# Fitting a minibinder to putative oocyte-secreted protein 1 homolog

How can a small helical protein cover exposed aromatic rings while also satisfying the charged side chains, histidines and backbone groups around them? That is the problem posed by this site, made of strands and loops, on putative oocyte-secreted protein 1 homolog from Eutheria.

Target sequence: MKTILGFKGLFYLHSLIWTCAGDWSAIQVHCTQFWFFARIKPTIFYNLYVNPDEVFLGDGCHVTHVLPNVYYEFFYHPHDCGIVTQPLQEVLLLKTKIRYISRDSTVRSEMPLSCVVHKQKCQ

Starting binder, 64 residues: NLSLEEFLAEFEYLWQEMKKRGKLLFPVSEQERQEILEFLREFRQRNPEHFERFLEDVKEDVNQ

This is the structural model for those sequences.
């Protein structure tokens, strides 16, 4: 859907152009050829409430912003954080993960992420 | 921390350098360019120190 002029359309355009994840999940992912962006709730891992210093993007990238009322954001260049960039014929595919590493225990968890940037297809 | 005016000049400079050096993987319309600029303005406000490191990463990519 091409709706970059409306607020609701702008949100769907983000999903089409910059993300491949659903927009109602505990995690939102947006990307362009210039950045990878993720926003997560602290409750994305079952039975955990993660602190910002316990969650990382990829190979160790820290939370870059904490929103009021509980979202953590990551904003990084696609060549950072060990993000895998795969240029394909019609898309740019970015692959990474969110990692939880407890400070006070041995608990660890991971959630794979991917994001698709479409090349020039739907203009 | 860059002023808004300095950021806008830096964005324009880097954009033209990316076009000149073929660093844009695919064409970007002027409308998409404006959307990109607006998102970058938001990211800059949210974490200015990190945003400047992000810009350095972009510059390194452009210059390779």
């Amino acid at each position: 859907m091409k709706t970059i002029l409306g607020f609701k359309g702008l949100f769907y355009l983000h999903s089409l152009i910059w993300t491949c994840a659903g927009d109602w999940s505990a995690i939102q992912v947006h990307c362009t050829q210039f950045w990878f962006f993720a926003r997560i709730k602290p409750t994305i891992f079952y039975n955990l409430y993660v602190n910002p210093d316990e969650v990382f993007l990829g190979d160790g990238c820290h939370v870059t912003h904490v929103l009021p009322n509980v979202y953590y954001e990551f904003f990084y260049h696609p060549h950072d954080c060990g993000i895998v960039t795969q240029p394909l014929q019609e898309v740019l595919l970015l692959k990474t993960k969110i990692r939880y590493i407890s400070r006070d225990s041995t608990v660890r968890s991971e959630m794979p992420l991917s994001c698709v940037v479409h090349k020039q297809k739907c203009q | 921390n860059l002023s808004l005016e300095e950021f806008l000049a830096e964005f324009e400079y880097l954009w033209q350098e990316m076009k000149k050096r073929g660093k844009l993987l695919f064409p970007v319309s002027e409308q998409e360019r404006q959307e990109i600029l607006e998102f970058l303005r938001e990211f800059r406000q949210r974490n200015p120190e990190h945003f400047e490191r992000f810009l350095e990463d972009v510059k390194e990519d452009v210059n390779q």

All structures and outcomes here are computed rather than measured, with each substitution's effect inferred from how favorable the predicted interface looks. Each step alters the binder and is compared with the parent, the best design up to that point.

## Step 1: His50Ser

What happens when a histidine in helix 3 becomes serine?

Prediction: The modelled interaction gets much weaker. His50 rests against target Thr64 and Tyr76 and hydrogen-bonds to the backbone of target Phe75, whereas the variant cannot be placed reliably. Serine can form hydrogen bonds too, but probably lacks the reach and bulk of the ring.

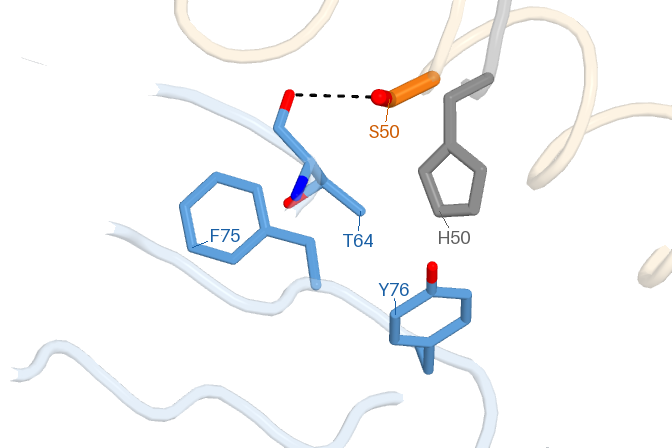
His50Ser beside target Thr64, Phe75 and Tyr76, with the old side chain gray, the new one orange and target residues blue. Here and below, any dashes link polar atoms that lie close in one sampled model; the description keeps to bonds found in a majority of the models.

## Step 2: Arg46Glu

How does reversing this charge in helix 2 affect the design?

Prediction: It is expected to bind far more weakly. Although close to the target's positive Arg39, Arg46 forms a salt bridge with target Glu73 and meets target His65 through packing and a backbone hydrogen bond. The variant has no dependable placement, plausibly because glutamate repels Glu73.

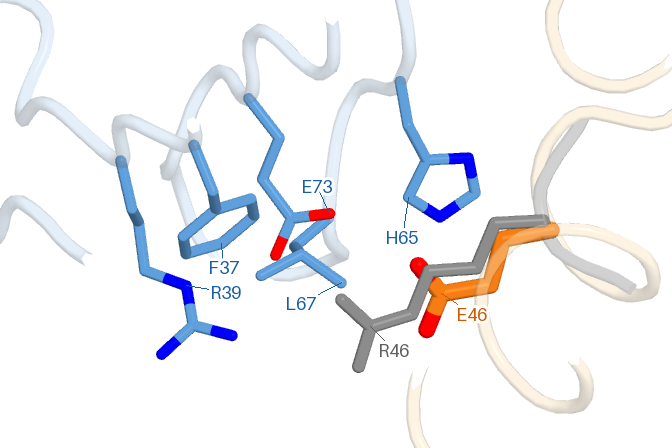
Arg46Glu, overlaid on the parent's pose, near target Arg39, His65 and Glu73.

## Step 3: Leu25Thr

What does threonine do in place of this loop leucine?

Prediction: Computed binding weakens sharply. Leu25 makes a backbone hydrogen bond to target Gln33, and with threonine the binder's position becomes uncertain. That bond alone does not explain the result, since threonine has the same backbone groups.

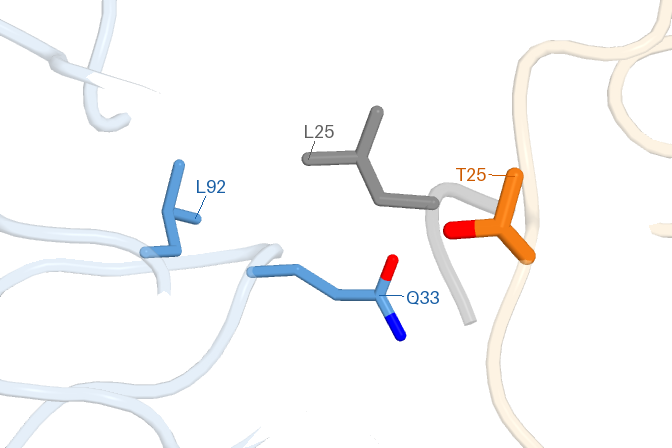
Leu25Thr, superimposed on the parent's pose, with target Gln33 and Leu92.

## Step 4: Phe26Asp

What if the loop's phenylalanine becomes a small acid?

Prediction: The variant is predicted to bind much more weakly. Phe26 lies against target Gln33, Val117, His118 and Lys119, but no convincing arrangement emerges with aspartate. Losing the broad nonpolar ring probably outweighs any attraction to that lysine.

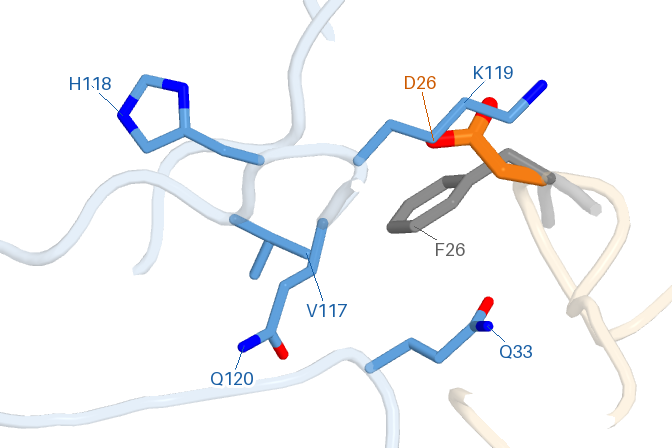
Phe26Asp among target Gln33, Val117, His118 and Lys119.

## Step 5: Leu24Arg

How does arginine fare at loop position 24?

Prediction: The modelled interaction weakens greatly. Leu24 helps cover target Phe34, together with binder Trp15, Met18 and Ile36. The variant's docking is unresolved, and a charged group likely suits this oily cluster poorly because burying it means stripping away water.

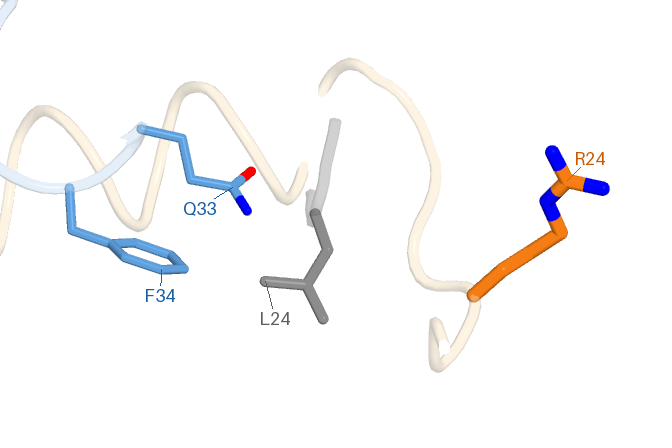
Leu24Arg, laid over the parent's pose, next to target Gln33 and Phe34.

## Step 6: Phe54Trp

What follows from enlarging this aromatic residue in helix 3?

Prediction: Modelled binding is about unchanged, and the starting design remains the parent. Phe54 touches target Phe75, Tyr76 and His77. Tryptophan keeps Phe75 and His77 but trades Tyr76 for target Phe34, also hydrogen-bonding to its backbone.

Elsewhere, binder Lys23 gains a backbone hydrogen bond to target Gln33, binder Leu40 replaces Phe51 against Phe75, and binder Ile36 leaves Phe34. These gains and losses appear to cancel.

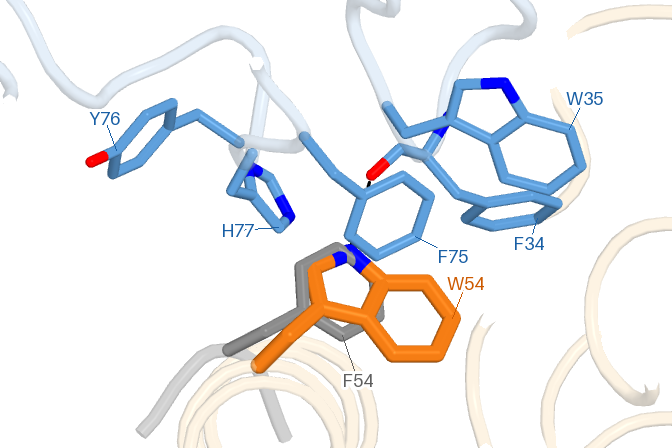
Phe54Trp with target Phe34, Phe75, Tyr76 and His77.

## Step 7: Phe26Thr

How does a small, uncharged side chain serve at loop position 26?

Prediction: The design is expected to bind more weakly. The ring's contacts with target Gln33 and Val117 through Lys119 give way to an uncertain placement. As threonine is neutral, the missing ring is a likelier common cause with Phe26Asp than charge is.

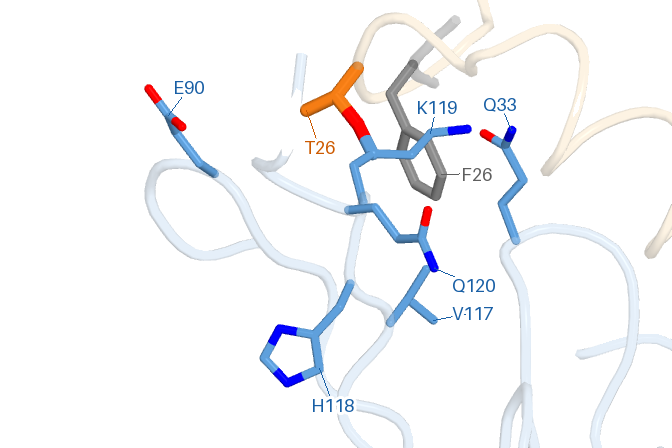
Phe26Thr near target Gln33, Val117, His118 and Lys119.

## Step 8: Phe54Leu

What happens with leucine at position 54 of helix 3?

Prediction: The computed interaction becomes far weaker. Phe54 lies along target Phe75, Tyr76 and His77, while the leucine variant finds no trustworthy fit. Since tryptophan is tolerated, this row of rings seems to need a large aromatic face, beyond simple hydrophobicity.

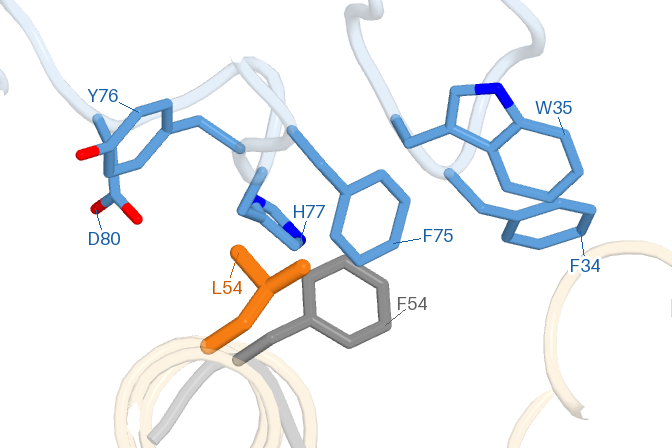
Phe54Leu, overlaid on the parent's pose, facing target Phe75, Tyr76 and His77.

## Step 9: Asn47His

What if histidine replaces the asparagine between helices 2 and 3?

Prediction: Much weaker binding is predicted. Asn47 hydrogen-bonds to the backbone of target Thr64, and the variant's contacts cannot be assigned with confidence. A bulkier ring may fail to reproduce that bond's geometry in this short turn.

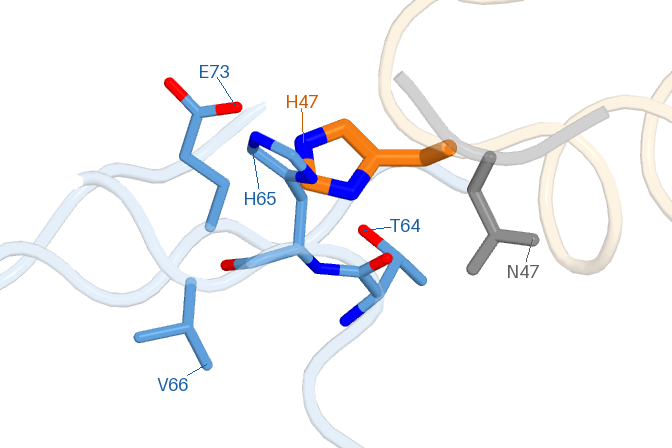
Asn47His, superimposed on the parent's pose, near target Thr64, His65 and Glu73.

## Step 10: Asp57Arg

What comes of exchanging an acid for a base in helix 3?

Prediction: The modelled interaction gets much stronger, and this variant becomes the parent. Asp57 touches target His77 but sits near the similarly negative target Asp80. Arginine keeps the His77 contact, lies against Asp80 and forms a salt bridge with it. Turning repulsion into attraction is the likely reason for the gain.

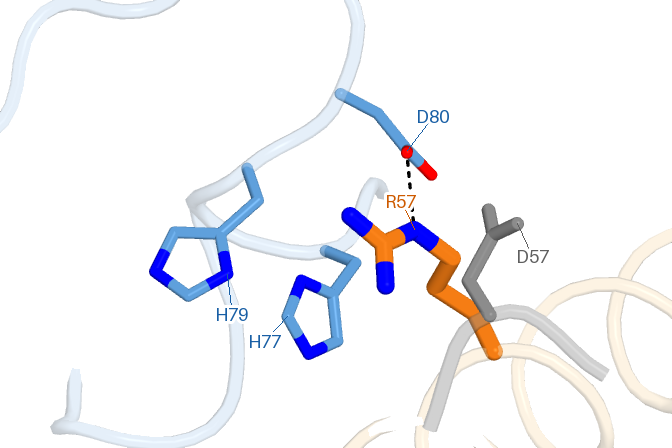
Asp57Arg beside target His77, His79 and Asp80.

## Step 11: Ile36Asn

How does an amide compare with isoleucine in helix 2?

Prediction: The variant is predicted to bind more weakly. Ile36 spans target Phe34 and Trp35, whereas asparagine touches only Trp35. The binder shifts, its loop gaining contact with target Glu90 and Leu92, but this apparently cannot make up for poorer nonpolar cover of the rings.

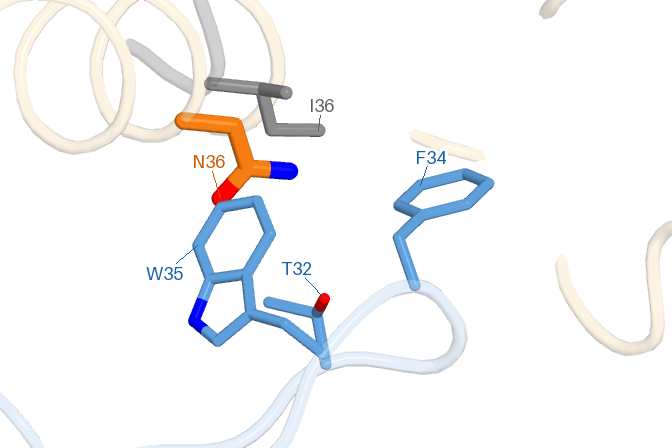
Ile36Asn with target Thr32, Phe34 and Trp35.

## Step 12: Phe43Arg

What does arginine do in place of this helix 2 phenylalanine?

Prediction: The modelled interaction gets weaker. Arginine retains Phe43's contact with target Phe75, adds target Phe37 and forms a salt bridge with target Glu73, but also approaches the positive target Arg39. The binder moves, separating its Phe26 from target Lys119 and its Ile36 from target Phe34. Repulsion and disturbed packing may outweigh the new salt bridge.

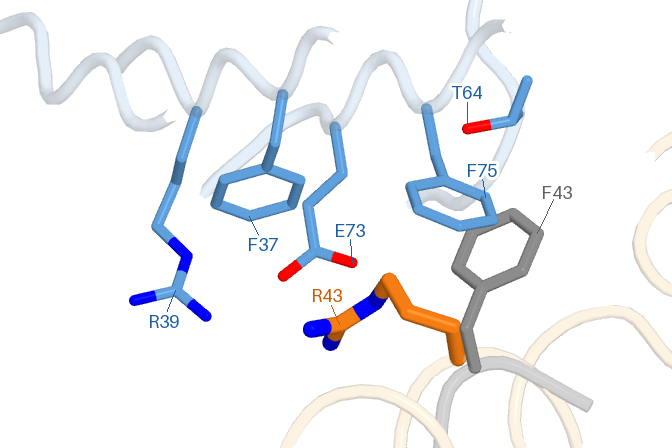
Phe43Arg among target Phe37, Arg39, Glu73 and Phe75.

## Step 13: Phe26Tyr

What is the effect of adding a hydroxyl to the loop's ring?

Prediction: Computed binding weakens. In this parent, Phe26 makes a backbone hydrogen bond to target Gln33 and nestles among target Val91, Leu92, Val117, His118 and Lys119. Tyrosine instead meets His118, Lys119 and Gln120 of the target, and as the binder shifts, its Arg57 loses packing against target Asp80. The hydroxyl seems to steer the ring away from the nonpolar residues.

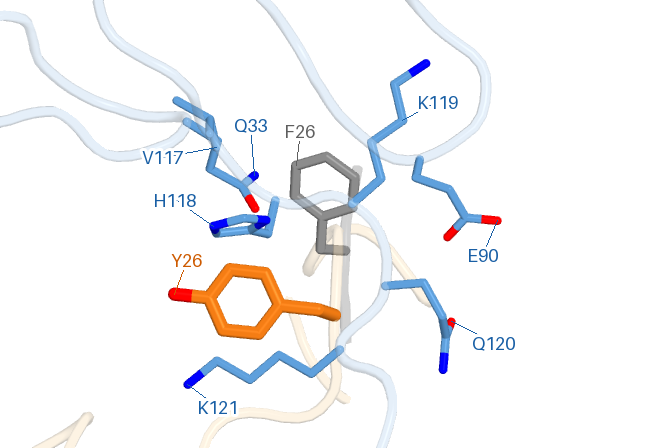
Phe26Tyr near target Val117, His118, Lys119 and Gln120.

## Step 14: Arg46Asp

How does a short acid fare at position 46 of helix 2?

Prediction: The design is expected to bind far more weakly. Arginine engages target His65 and Glu73, while aspartate leaves the complex poorly defined. Both acids give the same result, suggesting that pairing with Glu73 matters more than escaping the like charge of target Arg39.

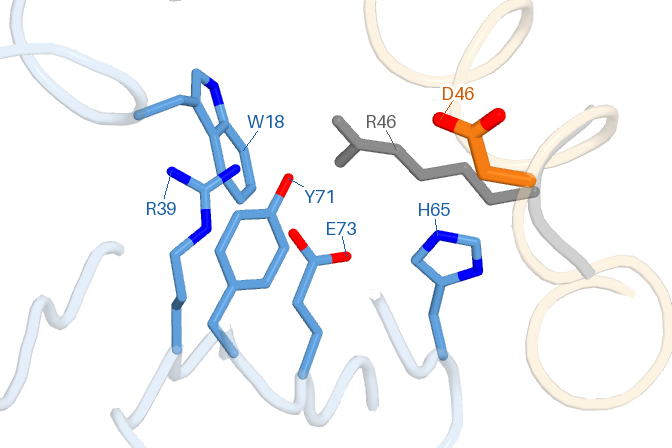
Arg46Asp, laid over the parent's pose, with target Arg39, His65 and Glu73.

## Step 15: Glu35Tyr

What if a glutamate in helix 2 becomes tyrosine?

Prediction: The modelled interaction gets much weaker. Glu35 has no consistent partner on the target. Tyrosine hydrogen-bonds to target His30, while binder Phe26 loses its backbone hydrogen bond to target Gln33. This exchange does not readily explain so large a drop.

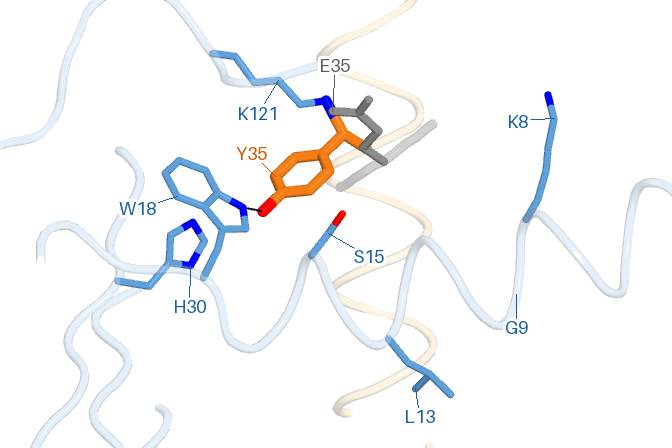
Glu35Tyr with target residues including Trp18, His30 and Lys121.

## Step 16: Phe51Met

How does flexible methionine compare with this ring in helix 3?

Prediction: The variant is predicted to bind more tightly and becomes the parent, with Arg57 retained. Both side chains touch target Phe75, but the binder resettles: its Phe11 reaches target Phe34, its Phe26 target Glu90 and its Phe39 target Phe37, while its Leu25 loses packing against target Gln33. A pliable nonpolar chain may let the other residues seat better.

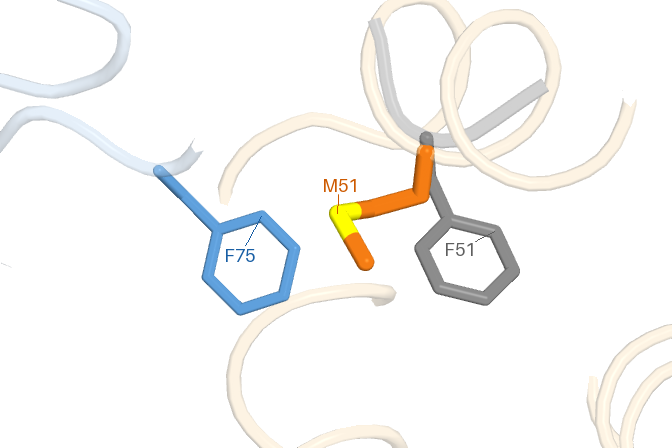
Phe51Met next to target Phe75.

## Step 17: His50Ile

What happens with a branched hydrocarbon at position 50 of helix 3?

Prediction: Computed binding becomes far weaker. Histidine contacts target Thr64 and Tyr76 and hydrogen-bonds to the backbone of target Phe75. Isoleucine only grazes Phe75, and binder Phe54 loses touch with target His77. Together with His50Ser, this suggests a need for both the ring's shape and its polar nitrogen.

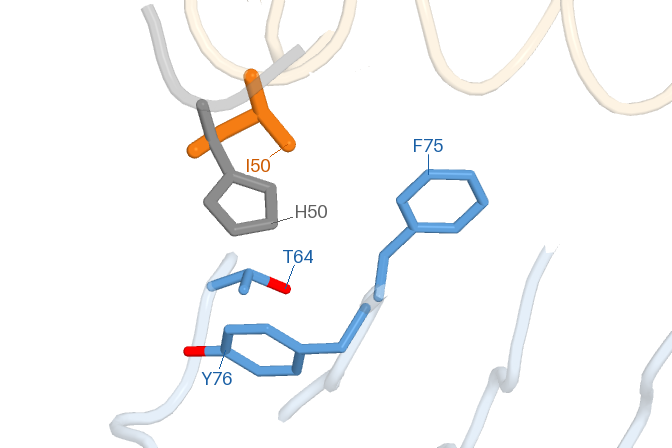
His50Ile beside target Thr64, Phe75 and Tyr76.

## Step 18: Met51Gln

What does a polar chain of similar length do at position 51?

Prediction: The modelled interaction weakens greatly. Methionine leans on target Phe75, whereas glutamine makes no lasting contact. Among other adjustments, binder Trp15 leaves target Phe34, and binder Asn47 hydrogen-bonds to target Thr64 but no longer to its backbone. Flexibility alone seems insufficient, as Phe75 appears to favor a nonpolar neighbor.

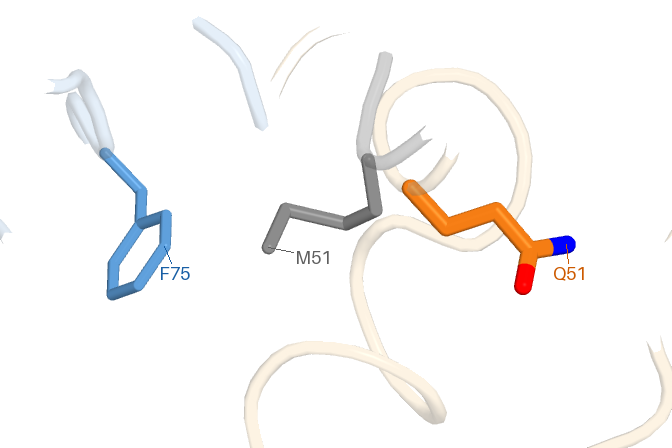
Met51Gln next to target Phe75.

## Which design ranks highest?

The best design carries Asp57Arg/Phe51Met. It is predicted to bind much more tightly than the starting binder, and its interface is modelled with confidence.

Final sequence: NLSLEEFLAEFEYLWQEMKKRGKLLFPVSEQERQEILEFLREFRQRNPEHMERFLERVKEDVNQ

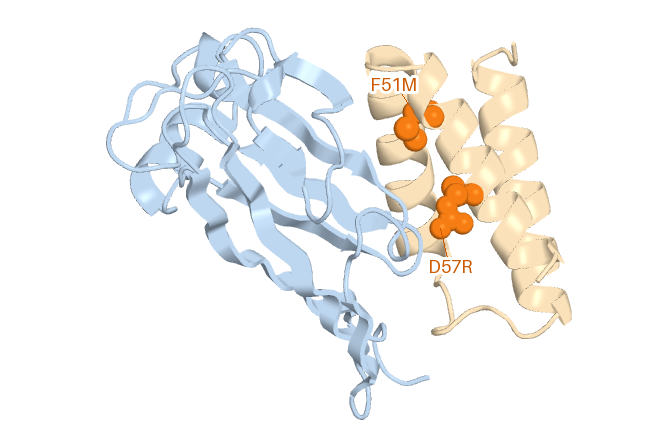
The whole final complex, with the target pale blue, the binder pale orange and the Asp57Arg/Phe51Met side chains as orange spheres.

## What does this target want from a binder?

The predictions favor nonpolar cover for target Phe34, Trp35, Phe37 and Phe75. Binder Leu24, Ile36, Phe43, Met51 and Phe54 supply it, along with the untested Phe11, Trp15, Met18, Phe39 and Leu40. Among the variants tried, position 51 does best with flexible methionine, position 54 with phenylalanine or tryptophan, and position 26 with phenylalanine, which reaches target Val91, Leu92 and Val117.

Around this core, the predictions favor binder Arg57 opposite target Asp80, binder Arg46 opposite target Glu73, and binder Asn47 and His50 hydrogen-bonded to the target's backbone. They also favor keeping binder Leu25 and Glu35, for less clear reasons. They disfavor acids facing the target's acids, polar side chains in place of the nonpolar cover, and new hydrogen bonds or salt bridges that come at the expense of the existing fit.